Substitutions in an antibody Fv designed against a DUF2249 domain-containing protein

Target, a DUF2249 domain-containing protein from Pseudomonadota: MNDLLDLRALPAPEPMERVLDALDSLADGARLRVLLAREPHPLYGILARTGYRWRSEWQDDGCLVTIARNA

Starting Fv: VH: QVQLVQSGAEVKKPGASVKVSCKASGYNKDLGRINWMRQAPGQGLEWMGWIDSKDGKTKYADKFQGRVTFTLDTSISTAYMELSRLRSDDTAVYYCARMFKIILVLRYWGQGTLVTVSS VL: DVVMTQSPLSLPVTLGQPASISCRSSQSVVRGKDNTYLHWYLQKPGQSPQLLIYKVSILASGVPDRFSGSGSGTDFTLKISRVEAEDVGVYYCMQGLYYPYTFGQGTKLEIK

Binder residues carry the prefix H: (heavy chain) or L: (light chain), target residues have none, and numbering is sequential along each chain. The site is mostly helical. Leu20, Leu23, Ile46, Thr50 and Tyr52 form a largely nonpolar patch that meets CDR-H3. Beside it lie the acidic Glu17, Asp21 and Asp24, while Arg49 faces CDR-L1, and Pro13 and Glu14 face CDR-L2. All structures and outcomes here come from computation, not from measurement. Each mutant is built from the best design so far and compared with it.

1. H:Asn28Lys + H:Arg98Tyr + H:Ile102Asp. In the starting design, Asp21 accepts a hydrogen bond from H:Asn28 and forms a salt bridge with H:Arg98. H:Ile102, in CDR-H3, rests on Leu23, Thr50 and Tyr52, with its backbone hydrogen-bonded to Asp24. The mutant ranks far lower and cannot be placed reliably on the target. Removing partners of Asp21 and pushing a carboxylate into a nonpolar patch are both plausible costs.

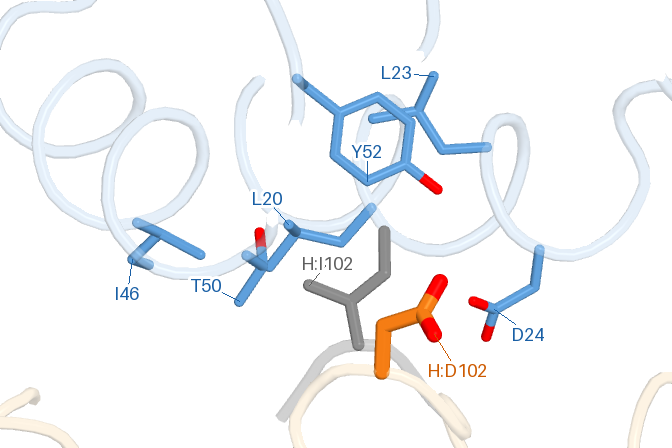
H:Ile102Asp overlaid on the earlier pose near Leu23, Thr50 and Tyr52, with the old side chain gray, the new one orange and target residues blue. In every panel, a dashed line is a polar contact in that particular model; some don't hold up in repeat predictions, and the text doesn't count them.

2. H:Ile102Val + H:Ile103Val + L:Ile58Leu. H:Ile102 covers Leu23, Thr50 and Tyr52, H:Ile103 lies against Ile46, and L:Ile58 in CDR-L2 grazes Met16 and Ile46. The predicted effect is positive, and all three substitutions are carried forward. Both valines keep those contacts and add Leu20, while L:Leu58 remains peripheral. Shorter branched side chains may let the loop settle better into the patch, although no substitution is tested alone.

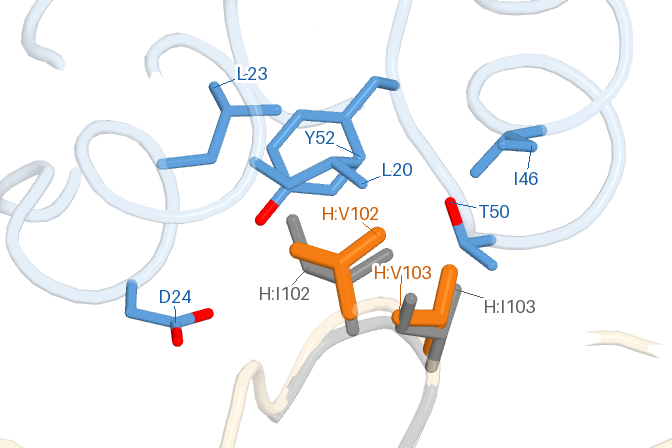
H:Ile102Val and H:Ile103Val with Leu20, Leu23, Ile46, Thr50 and Tyr52.

3. H:Asp30Lys + H:Met99Glu + L:Asp34Gly. H:Asp30 in CDR-H1 brushes Ser25, H:Met99 in CDR-H3 brushes Asp24, and L:Asp34 in CDR-L1 forms a salt bridge with Arg49. The ranking is essentially unchanged, and the mutant is not kept. The heavy-chain contacts stay marginal, and L:Gly34 hardly reaches Arg49. The salt bridge therefore seems dispensable, unless the other changes offset its loss.

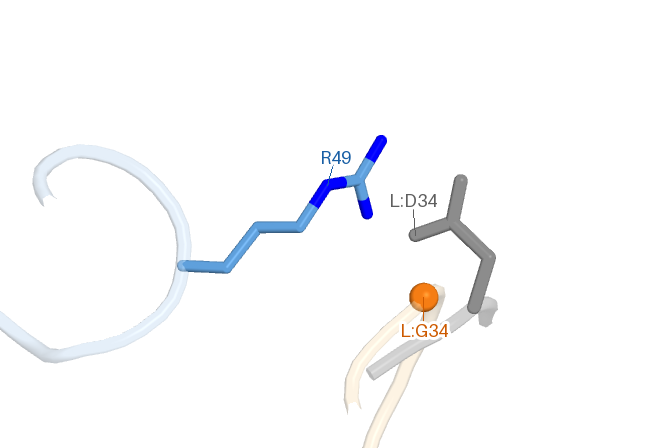
L:Asp34Gly beside Arg49.

4. H:Asp30Ser + H:Tyr108Leu + L:Ser61Leu. H:Asp30 and H:Tyr108 make glancing contact with Ser25 and Glu17, respectively. L:Ser61, in CDR-L2, sits against Pro13 and Glu14 and hydrogen-bonds to Glu17 through its backbone. The predicted effect is strongly negative, with no dependable binding mode. Leucine may be too bulky for the close approach that serine allows.

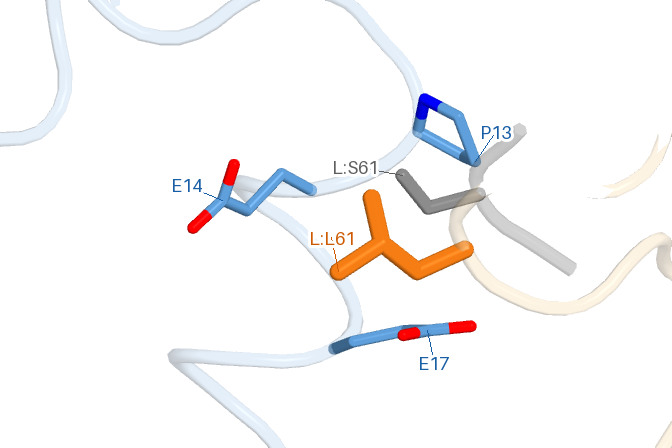
L:Ser61Leu with Pro13, Glu14 and Glu17.

5. H:Tyr27Leu + L:Asn35Asp + L:Tyr54Val. H:Tyr27 in CDR-H1 leans on Arg18 and hydrogen-bonds to Asp21, L:Asn35 contacts Arg49, and the framework residue L:Tyr54 meets Leu20. This mutant ranks far below the best design so far. Its position on the target is uncertain, but replacing the aromatic rings with smaller side chains probably removes useful packing.

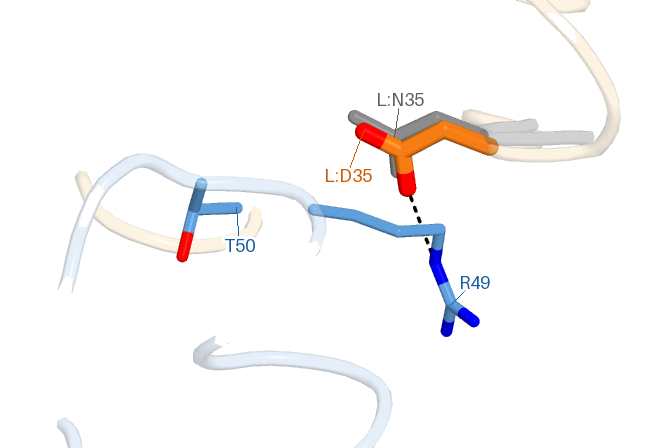
L:Asn35Asp with Arg49 and Thr50.

6. H:Asn28Asp + H:Lys54Leu + H:Tyr108Asn. H:Asn28 hydrogen-bonds to Asp21, and H:Tyr108 skims Glu17. In the best design so far, H:Lys54 of CDR-H2 donates a hydrogen bond to the Leu26 backbone, close to the similarly charged Arg69. The result is a much lower rank. H:Asp28 and H:Asn108 make no consistent contact, H:Leu54 only grazes Asp24, and L:Ser61 loses its packing against Glu14. The lost hydrogen bonds, and repulsion between H:Asp28 and Asp21, are likely contributors.

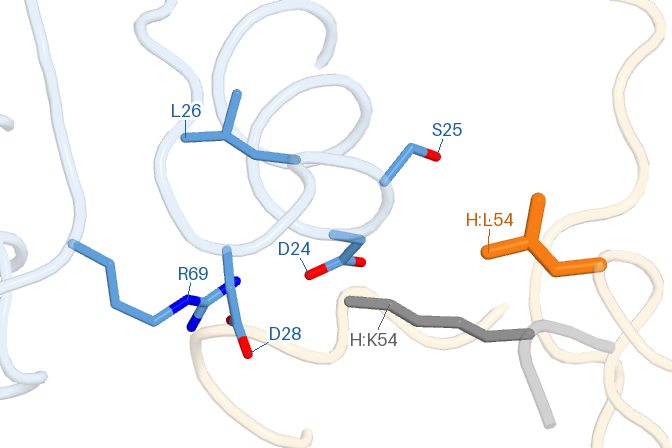
H:Lys54Leu with Asp24, Leu26, Asp28 and Arg69.

7. H:Val103Asn + L:Lys55Gln + L:Ala60Phe. H:Val103 lies on Leu20 and Ile46. In CDR-L2, L:Lys55 sits near the positive charge of Arg49, and L:Ala60 lightly touches Pro13 and Glu17. The predicted effect is large and negative, and no well-defined complex emerges. An amide on the nonpolar patch, or a ring in place of a methyl group, may outweigh any relief of repulsion.

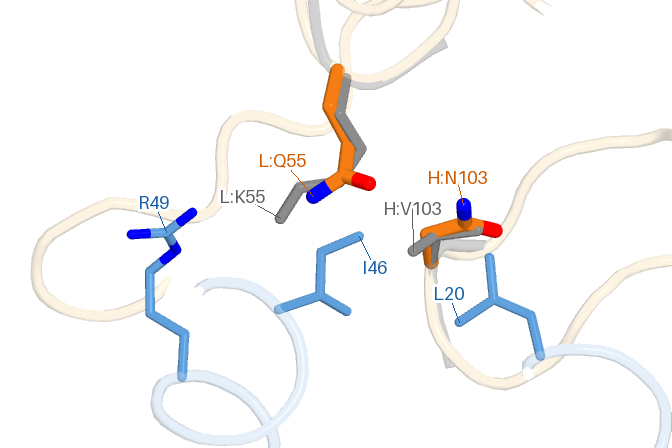
H:Val103Asn and L:Lys55Gln overlaid on the earlier pose, with Leu20, Ile46 and Arg49.

8. H:Asp30Lys + H:Phe100Tyr + L:Asp34Gly. H:Phe100 in CDR-H3 spans Glu17, Leu20 and Asp21, while H:Asp30 brushes Ser25 and L:Asp34 pairs with Arg49. The mutant ranks much lower. H:Tyr100 keeps the ring's contacts and adds a hydrogen bond to the Glu17 backbone, and the Arg49 salt bridge is lost again. The other two substitutions also occur in the neutral mutant 3, so suspicion falls on the tyrosine, although that mutant carries H:Met99Glu as well. The contacts do not explain the drop.

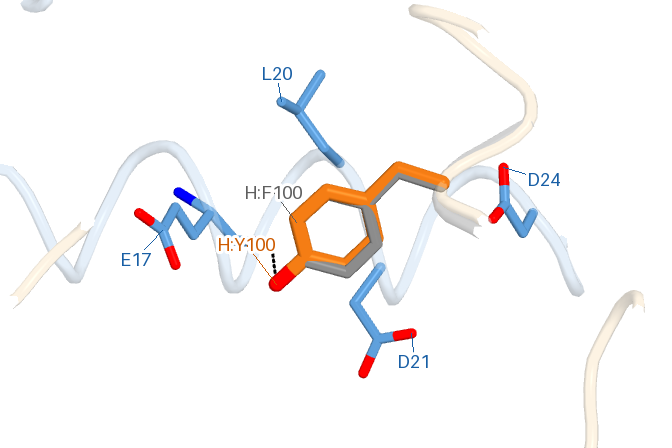
H:Phe100Tyr with Glu17, Leu20, Asp21 and Asp24.

9. H:Lys54Glu + H:Met99His + L:Ser61Val. H:Lys54 hydrogen-bonds to the Leu26 backbone, H:Met99 just reaches Asp24, and L:Ser61 fits against Pro13, Glu14 and Glu17. A strongly negative effect is predicted, and the Fv has no settled placement. Glutamate cannot donate the lysine's hydrogen bond, and valine may crowd the serine's site, as suggested for leucine in mutant 4.

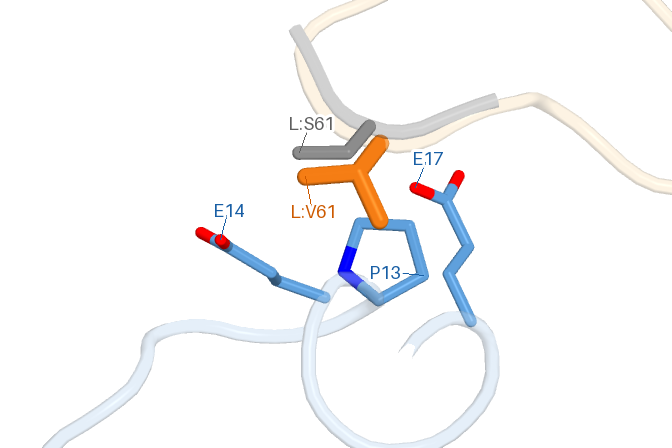
L:Ser61Val overlaid on the earlier pose, with Pro13, Glu14 and Glu17.

10. H:Lys54Ile + H:Lys101Arg + L:Asn35Tyr. H:Lys54 engages the Leu26 backbone, and L:Asn35 rests on Arg49. H:Lys101 in CDR-H3 lies against Asp24 and holds it with a backbone hydrogen bond. The combination ranks far lower. H:Arg101 adds a hydrogen bond to the Asp24 backbone and L:Tyr35 extends to Thr50, but H:Ile54 only skims Asp24. Losing the Leu26 bond may matter, though the contacts give no clear reason for so large a fall.

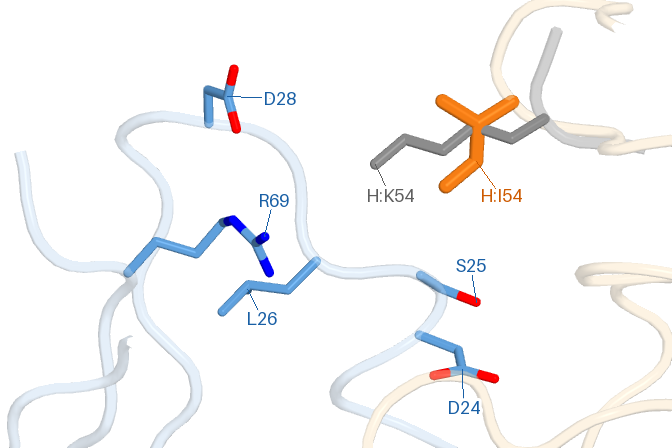
H:Lys54Ile with Asp24, Leu26, Asp28 and Arg69.

11. H:Gly32Leu + H:Phe100Leu + L:Arg31Asp. H:Phe100 covers Glu17, Leu20 and Asp21, whereas H:Gly32 in CDR-H1 and L:Arg31 in CDR-L1 have no lasting target contact. The mutant ranks higher and becomes the best design so far. H:Leu32 now lies against Asp24 and Ser25, H:Leu100 retains Leu20 and Asp21, and L:Asp31 still has no regular partner. H:Asn28 gains a hydrogen bond to Ser25, while H:Tyr27 loses its bond to Asp21 and L:Asn35 its packing against Arg49. The leucines may together fit the helix better, but their contributions cannot be separated from the light-chain charge reversal.

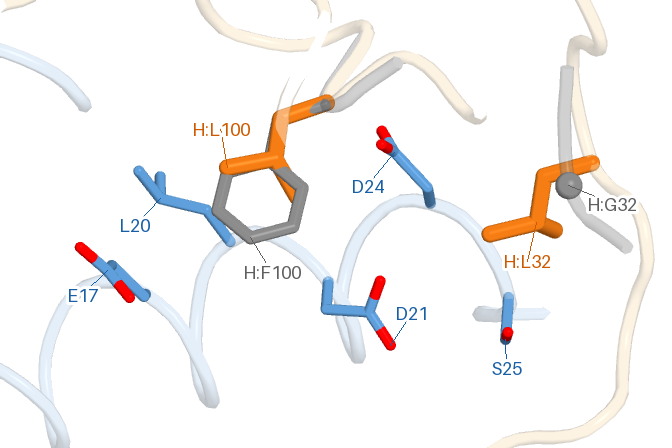
H:Phe100Leu and H:Gly32Leu with Glu17, Leu20, Asp21, Asp24 and Ser25.

12. H:Val102Lys + H:Arg107Asn + L:Ala60Asn. H:Val102 nestles among Leu20, Leu23, Thr50 and Tyr52, H:Arg107 in CDR-H3 forms a salt bridge with Glu17, and L:Ala60 grazes Pro13 and Glu17. The predicted effect is strongly negative, leaving no trustworthy model of the complex. As in mutant 1, a charge aimed at the nonpolar patch comes with removal of a salt-bridging arginine, and either could be responsible.

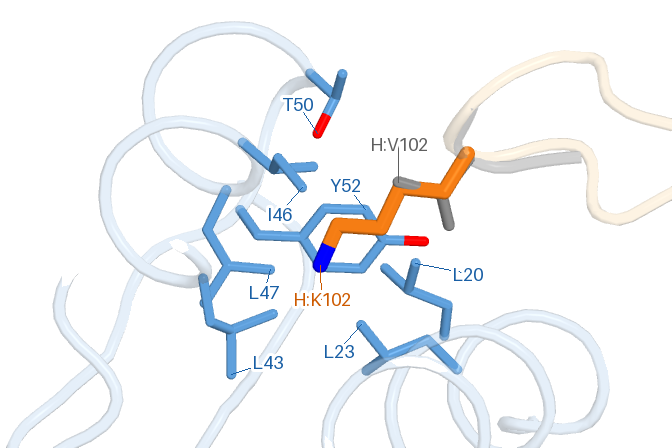
H:Val102Lys overlaid on the earlier pose, with Leu20, Leu23, Ile46, Thr50 and Tyr52.

13. L:Lys33Tyr + L:Asn35Pro + L:Lys55Asp. All three positions surround Arg49: L:Lys33 lies against it, L:Asn35 now hydrogen-bonds to its backbone and side chain, and L:Lys55 places a positive charge nearby. The mutant ranks far lower. L:Asp55 gains a salt bridge to Arg49 and L:Tyr54 gains packing against Leu20, but L:Tyr33 and L:Pro35 scarcely reach the arginine. The lost hydrogen bonds, and perhaps loop distortion by proline, appear to outweigh the better charge match.

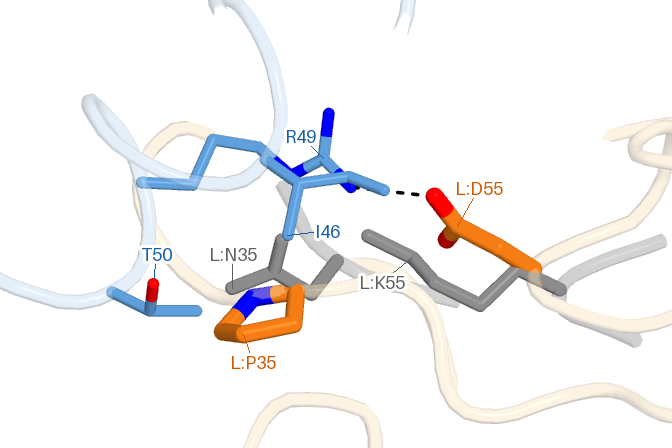
L:Asn35Pro and L:Lys55Asp with Ile46, Arg49 and Thr50.

14. H:Leu32His + H:Lys54Arg + H:Val102Tyr. H:Leu32 contacts Asp24 and Ser25, H:Lys54 bonds to the Leu26 backbone, and H:Val102 occupies the nonpolar patch. The predicted effect is large and negative. H:His32 hydrogen-bonds to Ser25, H:Arg54 keeps the Leu26 bond and forms a salt bridge with Asp28, and H:Tyr102 hydrogen-bonds to Tyr52 and Arg69 but leaves Leu20. These polar contacts may not repay the cost of shedding water and losing valine's compact fit.

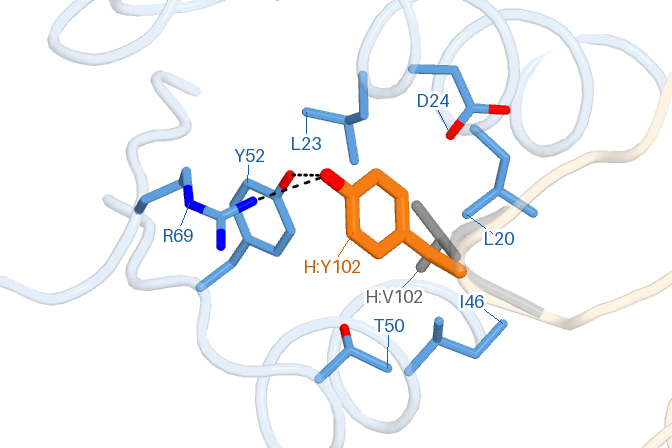
H:Val102Tyr with Leu20, Leu23, Asp24, Thr50, Tyr52 and Arg69.

15. H:Tyr27Arg + H:Asp30Gly + H:Arg107Gln. H:Tyr27 rests on Arg18, H:Asp30 now hydrogen-bonds to Ser25, and H:Arg107 pairs with Glu17. This mutant ranks much lower, and its binding geometry is unresolved. Possible causes include repulsion between H:Arg27 and Arg18, a looser CDR-H1 and loss of the Glu17 salt bridge.

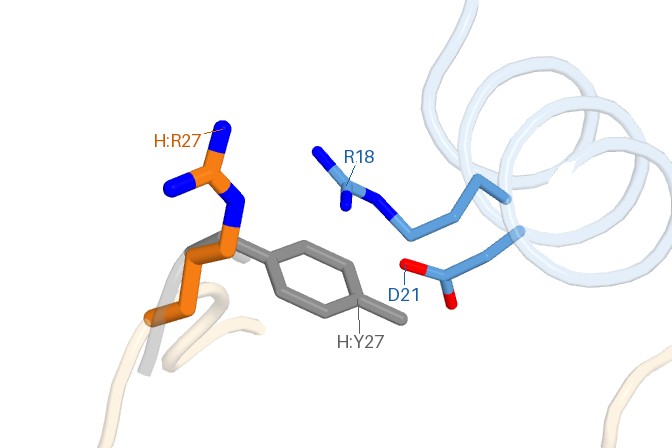
H:Tyr27Arg with Arg18 and Asp21.

The best design overall is mutant 11, which carries H:Gly32Leu + H:Phe100Leu + H:Ile102Val + H:Ile103Val + L:Arg31Asp + L:Ile58Leu. It ranks far higher than the starting Fv, and its interface is predicted with confidence.

Final Fv: VH: QVQLVQSGAEVKKPGASVKVSCKASGYNKDLLRINWMRQAPGQGLEWMGWIDSKDGKTKYADKFQGRVTFTLDTSISTAYMELSRLRSDDTAVYYCARMLKVVLVLRYWGQGTLVTVSS VL: DVVMTQSPLSLPVTLGQPASISCRSSQSVVDGKDNTYLHWYLQKPGQSPQLLIYKVSLLASGVPDRFSGSGSGTDFTLKISRVEAEDVGVYYCMQGLYYPYTFGQGTKLEIK

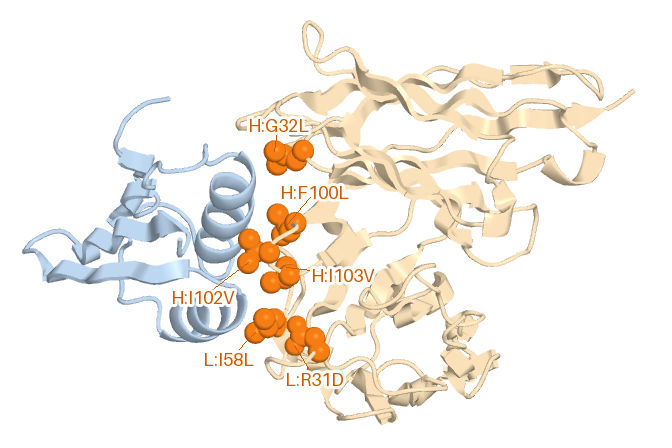
The final complex, with the target pale blue, the binder pale orange and side chains that differ from the start as orange spheres.

Against this target, the predictions favor compact aliphatic side chains at the center of the interface: H:Val102 and H:Val103 on the patch around Leu20, H:Leu100 over Leu20 and Asp21, and H:Leu32 against Asp24 and Ser25. Around them, they favor polar partners for the acidic helix, with H:Arg98 and H:Asn28 at Asp21, H:Arg107 at Glu17 and the H:Lys101 backbone at Asp24. At the rim, the preferred design keeps an aromatic H:Tyr27 on Arg18, the donor H:Lys54 at Leu26, a hydrogen-bonding L:Asn35 at Arg49 and a small L:Ser61 beside Pro13 and Glu14.

The predictions disfavor mutants that put charged or polar side chains at H:102 or H:103, place tyrosine at H:100, enlarge L:61, or replace H:Lys54 or the salt-bridging arginines. Because substitutions are tested in groups, each of these preferences is an inference. An added hydrogen bond or salt bridge is not enough to ensure better predicted binding, and both improvements come with new packing by aliphatic side chains.